Designing a nanobody against a Selenomonas DUF4406 protein

A methionine on a helix offered its flexible, oily side chain to the binder, with an arginine and a lysine about a turn away. This site belonged to a DUF4406 domain-containing protein from an uncultured Selenomonas species, and the binder was a 114-residue nanobody. All structures and outcomes here came from computation, not from experiment.

The target, possibly one domain of a longer protein: MKKYYLSHPYTGNETENIASARRKKVMIQASCTDALVINPLDFFLGIDEVLTHAEVMEKAIFLLKDCDAMILCAGWQDSKGCQEEDVYAKENGIGVIPFSKWDMGACS

The starting nanobody: QVQLQESGGGLVQAGGSLRLSCAASGSDISNDLVGWYRQAPGKQREFVAISIRRLTEYAGSVKGRFTISRDNAKNTVYLQMNSLEPEDTAVYYCNVEDDDSQYWGQGTQVTVSA

A model of the two together, with the target as the first chain:
């Protein structure tokens, strides 16, 4: 079973970004039963009110480091969190796949 | 880069139907995530429908009544809205996401009278 990290923008449009990330997680998870999609926004909502950006990112990277690939969502170039996740994935050999290029039929 | 133009909105009585169109220009959107969102006065923009390839998802409030589709030859996305209710009254926005970016149209007004 593979673990995929969903890297989705959060800041600036938080309510819609949370909902969007959840829809994308559901779409991937429904089409890919031999995988677990990890959405860090499900873990860190609320905690970001009491932790710094750096502290939240440390925990996010803790989740990402053990994933088989990262799925990168549109808007990432304007997101500090997504950019940091992309840098980490690149430096640590974790494959990065744009959501729009994700092969929904590849998981069997 | 991608420019989106919605059309097909208007005034309709409850129980009626409308078909919204979203014509894309500047880039081919055949493989992009496409969607429809709506915003009623005084409310936040809310999700209506999205589609990528053969997959679709709908907001619970519109399932069974609305259908998203696309015509890749015309580079156009559609929303068929049936059994319209007054609570469907909103400005409807087309959305496209490619690998990196989101694009939005300017919106088309849908008004459903009781």

Numbering runs sequentially along each chain and follows no antibody scheme. At the start, the nanobody's CDR2 loop covered the target's Met27, its framework met the target's Arg23, and its acidic CDR3 reached the target's Lys24 and Lys101. Every mutation was made in the nanobody, on the best design so far, called the template.

1. Ser101→Gly removed a small CDR3 side chain that grazed the target's Ala74 and Gly75. The variant was inferior by the score. Glycine only brushed Ala74, and the nanobody's nearby Asp99 lost a backbone hydrogen bond and its packing on the target's Pro98 and Lys101. The added flexibility may have loosened the loop.

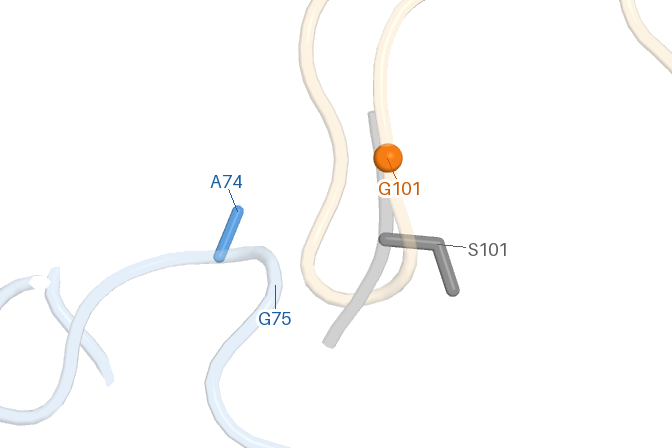
Ser101→Gly beside the target's Ala74 and Gly75, with the old side chain in gray, the new in orange and target residues in blue. Dashes in these pictures mark polar contacts in a single prediction; the description keeps to bonds found in a majority of the models.

2. Leu55→Ile came with Ser101→Tyr. The CDR2 leucine had rested on the target's Met27 and Met104, while the serine had skimmed Ala74 and Gly75. The pair proved superior by the score and became the template. Isoleucine kept both methionine contacts, and tyrosine packed against and hydrogen-bonded to the target's Gln77. Either a better hydrophobic fit or the longer reach could have helped.

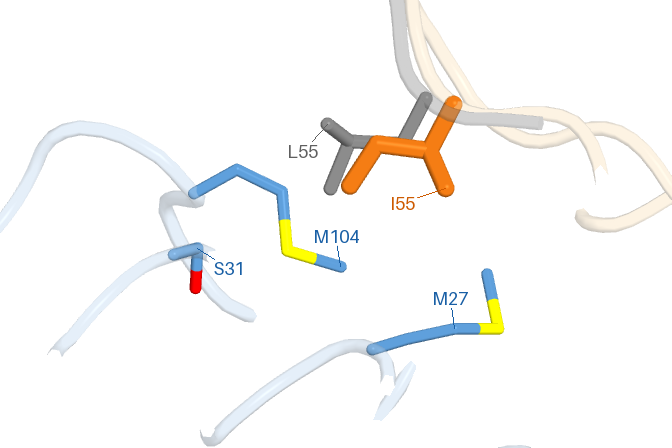
Leu55→Ile with the target's Met27, Ser31 and Met104.

3. Ile52→Lys and Glu57→Leu in CDR2 joined Gln102→Lys in CDR3. The old residues had, respectively, packed on the target's Met27, grazed Arg23 and leaned on Ala74. Superior by the score, this variant took over as the template. Lys52 lay along the target's Phe99, Ser100 and Met104 and bonded to the Ser100 backbone, while the nanobody's Arg53 lost its backbone bonds there and at Trp102. Leu57 covered the target's Arg23, Val26 and Met27, plausibly suiting that greasy helix face better than a carboxylate. Lys102 stayed on Ala74, near the like charge of the target's Lys24.

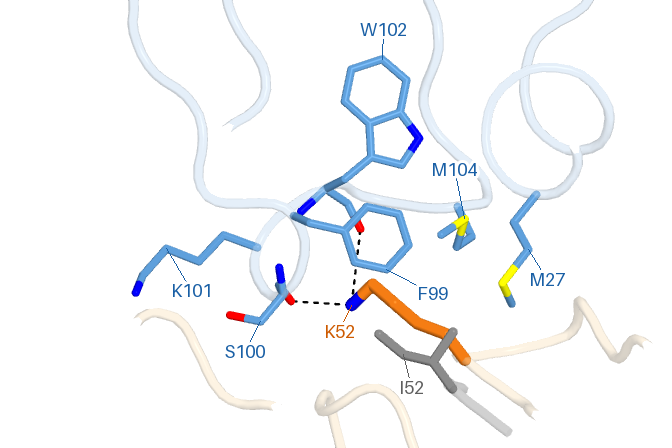
Ile52→Lys among the target's Met27, Phe99, Ser100, Lys101, Trp102 and Met104.

4. Asp32→Gly in CDR1 was paired with Arg54→His in CDR2. The aspartate had barely reached the target's Ser100, and the arginine had hydrogen-bonded to the backbone of Met104. The score was about level, so the template stayed. Glycine made no lasting contact and histidine packed on Met104, suggesting that the arginine's bond was replaceable.

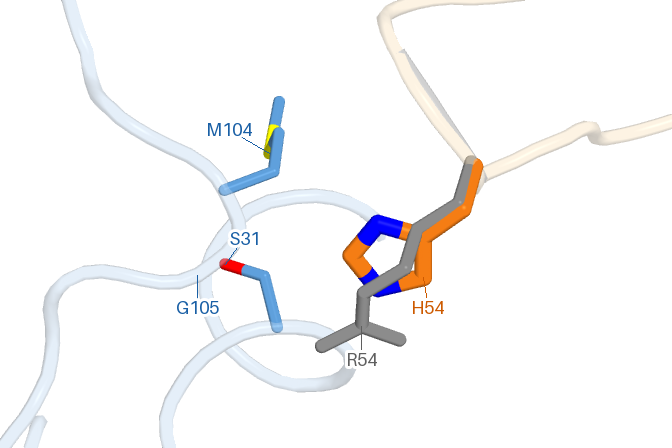
Arg54→His near the target's Ser31, Met104 and Gly105.

5. Asp32→Ser, on its own, altered the same light touch on the target's Ser100. The variant was comparable to the template by the score and was not kept. Serine had no steady partner, consistent with a position on the fringe of the interface.

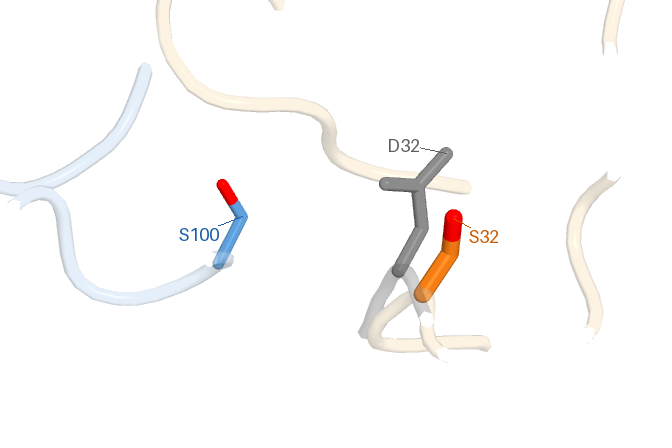
Asp32→Ser near the target's Ser100.

6. Arg53→His, Glu97→Ile and Tyr101→Phe were made together. The arginine had packed on the target's Met104, the CDR3 glutamate had formed a salt bridge with Lys24 and touched Ala74, and the tyrosine had bonded to Gln77. The result was far inferior by the score, and the complex could not be modelled with confidence. Losing the salt bridge was a plausible cause, though three changes shared the blame.

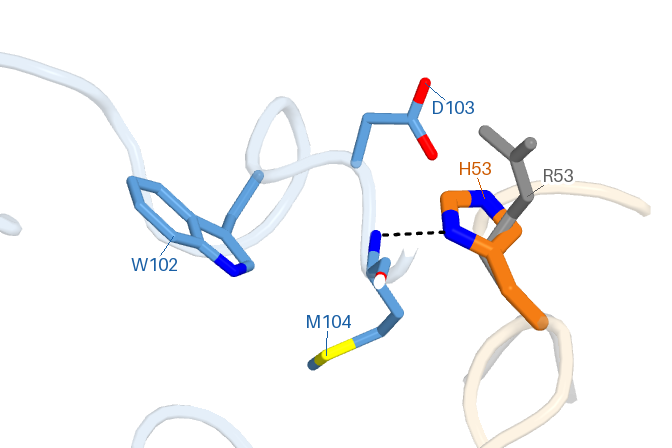
Arg53→His beside the target's Trp102, Asp103 and Met104.

7. Arg54→Ser shortened the side chain that bonded to the target's Met104 backbone. By the score, little changed, and the template stood. Serine made no stable contact, and the nanobody's Ile55 slipped off Met104, yet neither loss seemed to matter much.

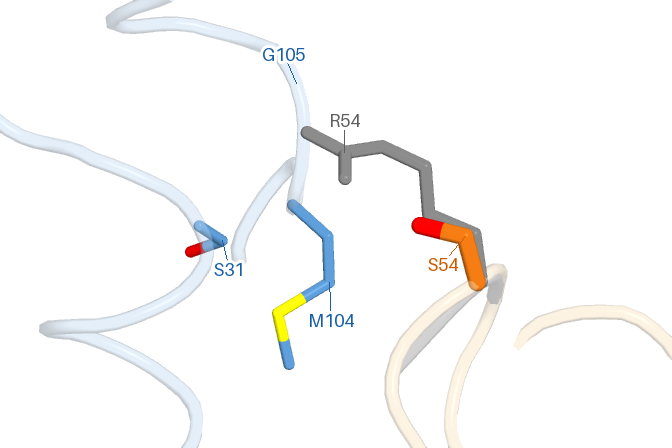
Arg54→Ser with the target's Ser31, Met104 and Gly105.

8. Ser51→Leu enlarged a CDR2 residue that skimmed the target's Met27, and Glu97→Tyr replaced the partner of the target's Lys24. This variant was far inferior by the score. No reliable binding pose emerged. Tyrosine could not supply the negative charge, although crowding by the leucine might also have contributed.

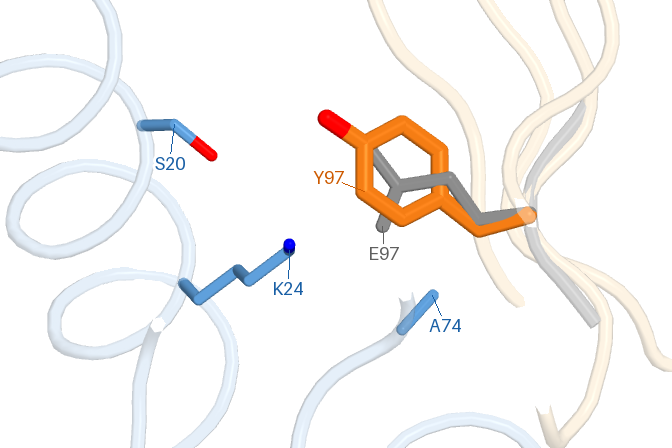
Glu97→Tyr, laid onto the earlier design's pose, with the target's Ser20, Lys24 and Ala74.

9. Ile50→Tyr and Lys102→Trp introduced aromatic rings. The CDR2 isoleucine had packed on the target's Arg23 and Met27, and the lysine on Ala74, close to Lys24. By the score, the pair was inferior by a wide margin. Tyrosine kept the same partners and tryptophan touched Ala74 and Gly75, but the nanobody's Asp99 and Tyr101 lost packing on the target's Lys101 and Gln77. The bulk may have nudged CDR3 out of place, and a new bond from framework Tyr37 to the target's Glu16 did not compensate.

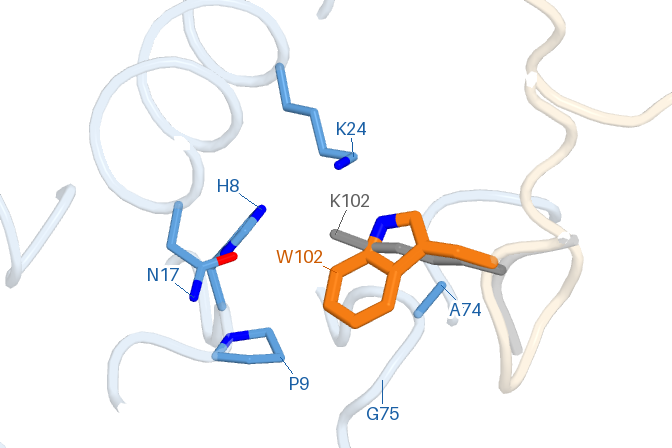
Lys102→Trp among the target's His8, Pro9, Asn17, Lys24, Ala74 and Gly75.

10. Lys52→Ile restored the starting residue, replacing a lysine that lay on the target's Phe99, Ser100 and Met104 and bonded to the Ser100 backbone. The two designs were about equal by the score, and lysine stayed. Isoleucine packed on Met27, Phe99 and Ser100, while the nanobody's Arg53 recovered the Ser100 bond. The neighbors could apparently trade that job, which suggested that variant 3 owed its gain mainly to position 57 or 102.

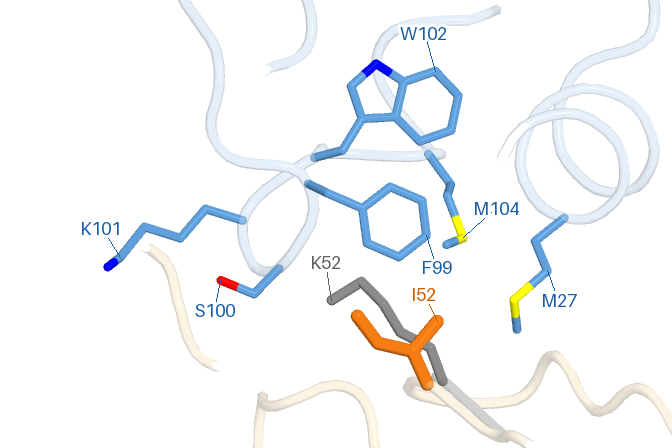
Lys52→Ile among the target's Met27, Phe99, Ser100, Lys101, Trp102 and Met104.

11. Asp99→Pro changed a busy CDR3 residue, which had packed on the target's Pro98 and Lys101, hydrogen-bonded to Ser100 and formed a salt bridge with Lys101. The variant came out inferior by the score. Proline touched all three but made none of the polar interactions. It has neither a charge nor a backbone NH, which probably explained the drop.

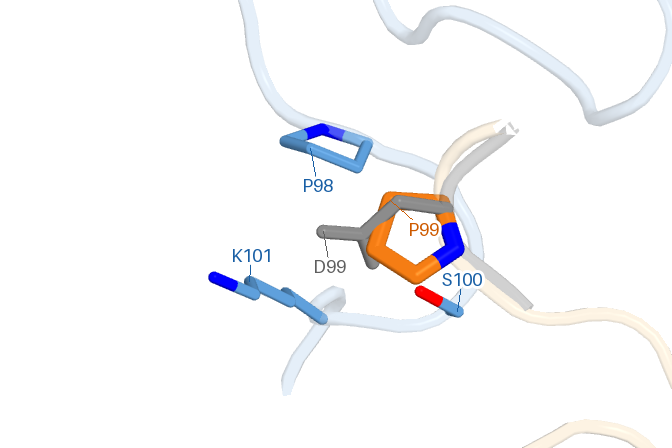
Asp99→Pro against the target's Pro98, Ser100 and Lys101.

12. Glu97→Ile, Asp98→Tyr and Asp99→Asn neutralized a run of CDR3 acids. The outer two had paired with the target's Lys24 and Lys101, while the middle one had only brushed Ala74 and Ser100. The score placed this variant as far inferior, and its position on the target was uncertain. Giving up both salt bridges at once was the likely reason.

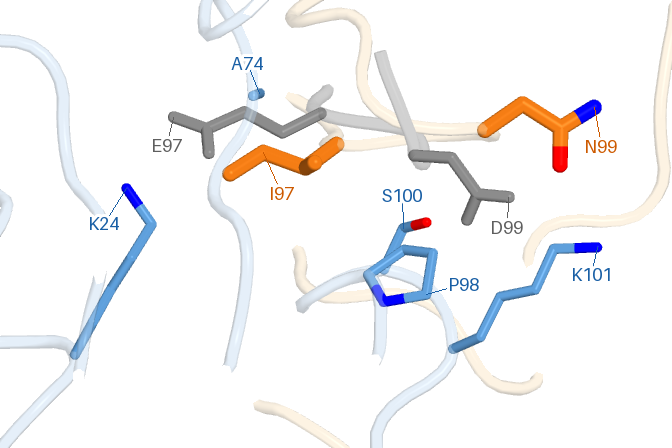
Asp99→Asn and Glu97→Ile with the target's Lys24, Ala74, Pro98, Ser100 and Lys101.

13. Leu57→Phe accompanied Glu97→Asn and Asp98→Asn. The leucine had covered the target's Arg23, Val26 and Met27, the glutamate had paired with Lys24, and the aspartate had made only glancing contacts. This combination was far inferior by the score and yielded no trustworthy pose. Even a polar residue at 97 did not preserve the interface, pointing to a need for charge, although the other mutations clouded that inference.

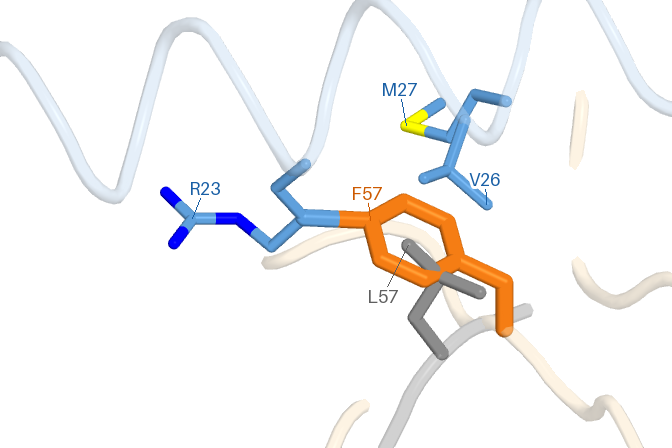
Leu57→Phe over the target's Arg23, Val26 and Met27.

14. Val34→Ala trimmed a CDR1 residue with no steady target contact, and Tyr101→Asn replaced the ring that packed against and bonded to the target's Gln77. The score was essentially unchanged, and so was the template. Alanine remained out of contact, and asparagine merely grazed Ala74 and Gly75. The Gln77 bond looked dispensable, hinting that Ile55 had mattered in variant 2.

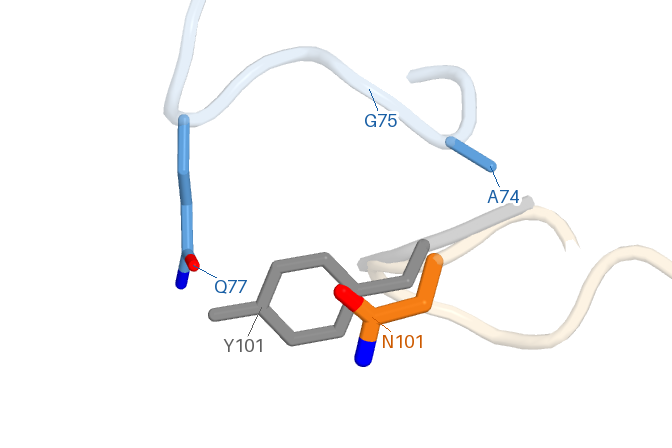
Tyr101→Asn near the target's Ala74, Gly75 and Gln77.

15. Asn31→Ser in CDR1 was combined with Arg53→Lys and Arg54→Ser. The asparagine had brushed the target's Ser100, and both arginines had contacted Met104. The variant was on a par with the template by the score and was set aside. The new Ser31 and Lys53 kept their predecessors' contacts while Ser54 had none, so these seemed to be mild changes at tolerant positions.

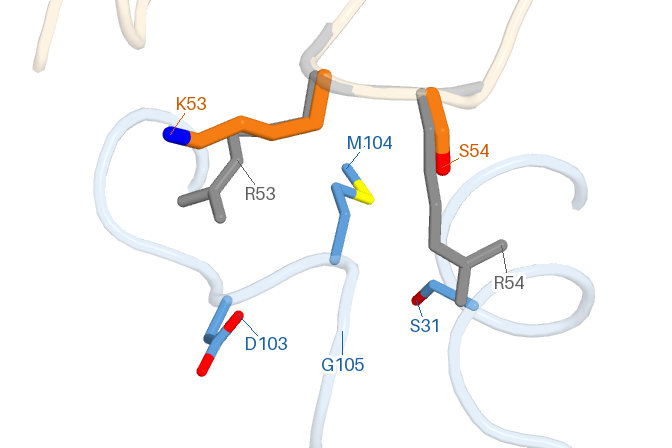
Arg53→Lys and Arg54→Ser with the target's Ser31, Asp103, Met104 and Gly105.

16. Arg53→Gly removed a long side chain that packed on the target's Met104. This single mutation was superior by the score and entered the template. Glycine hardly touched Met104, but the nanobody's Lys52 now bonded to the target's backbone at Trp102 as well as Ser100. Less crowding, less positive charge or a more pliable turn may have let the lysine settle in.

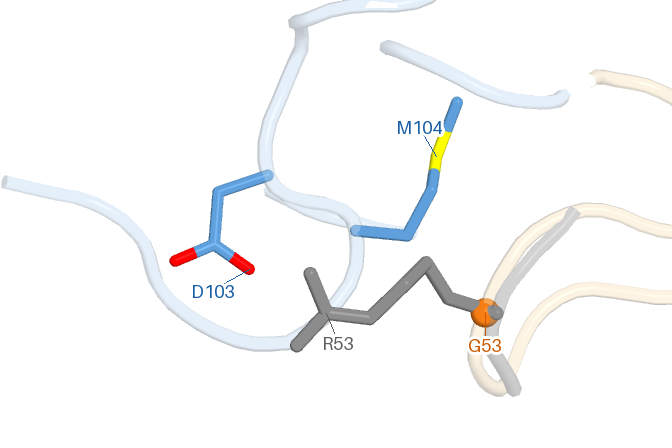
Arg53→Gly beside the target's Asp103 and Met104.

17. Lys52→Val replaced that lysine, with its backbone bonds and its packing on the target's Phe99, Ser100 and Met104. The variant was far inferior by the score. Valine touched Met27, Phe99 and Met104 but made no hydrogen bonds, and the nanobody's Leu33 and Ile55 lost some packing. Isoleucine had been tolerated in variant 10, but valine is smaller, and there was probably no backup now that Arg53 was gone.

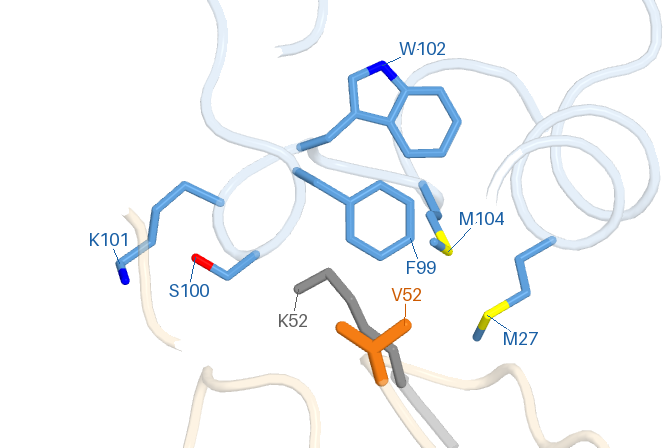
Lys52→Val among the target's Met27, Phe99, Ser100, Lys101, Trp102 and Met104.

18. Val34→Ala, Gly53→Lys and Lys102→Gln came as a set. The valine had no regular partner, the glycine grazed the target's Met104, and the lysine rested on Ala74 near Lys24. By the score, the set was inferior. Lys53 packed on Met104, the nanobody's Lys52 lost its bond to the target's Trp102, and Gln102 barely reached Ala74. A long side chain at 53 may again have hindered its neighbor, though the weaker contact at 102 could also have counted.

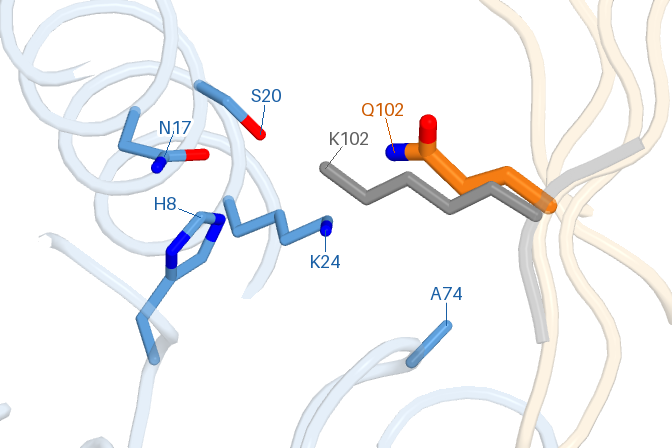
Lys102→Gln with the target's His8, Asn17, Ser20, Lys24 and Ala74.

19. Tyr101→His exchanged the ring that hydrogen-bonded to the target's Gln77 for a smaller one. The variant was about even by the score, and tyrosine stayed. Histidine only skimmed Ala74, Gly75 and Gln77, further evidence that the bond added little.

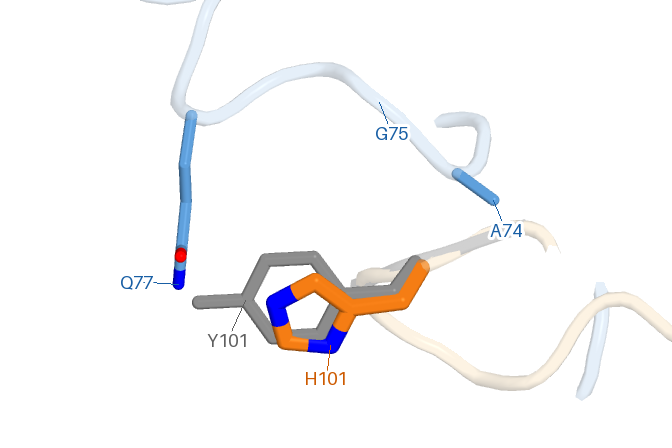
Tyr101→His near the target's Ala74, Gly75 and Gln77.

The best design overall was variant 16, which carried Ile52→Lys, Arg53→Gly, Leu55→Ile, Glu57→Leu, Ser101→Tyr and Gln102→Lys. It was far superior to the start by the score, with a confidently predicted interface.

Its sequence: QVQLQESGGGLVQAGGSLRLSCAASGSDISNDLVGWYRQAPGKQREFVAISKGRITLYAGSVKGRFTISRDNAKNTVYLQMNSLEPEDTAVYYCNVEDDDYKYWGQGTQVTVSA

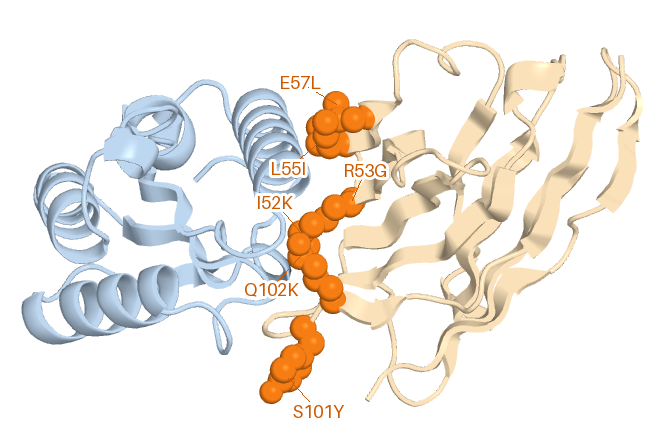
The whole final complex, with the target in pale blue, the nanobody in pale orange and side chains that differ from the start as orange spheres.

The predictions favored a hydrophobic cover over the target's Met27 and its neighbors, supplied by the nanobody's Leu33, Ile50, Ile55 and Leu57, with framework Tyr37 and Phe47 meeting the target's Arg23. Beside this patch, they favored lysine at nanobody position 52, bonding to the target's backbone at Ser100 and Trp102, with glycine next to it at 53.

In CDR3, the models favored acids: Glu97 facing the target's Lys24, and Asp99 facing its Ser100 and Lys101. Every variant without Glu97 lost a dependable pose, though none changed it alone. The nanobody's Asp100 bonded to the target's Gly75 and Trp76 but was never varied. Nanobody positions 31, 32 and 54 were forgiving, and 101 accepted several polar side chains. The predictions argued against neutralizing Glu97 or Asp99, putting glycine at 101, adding large rings at 50 and 102 together, or shortening 52 to valine beside Gly53.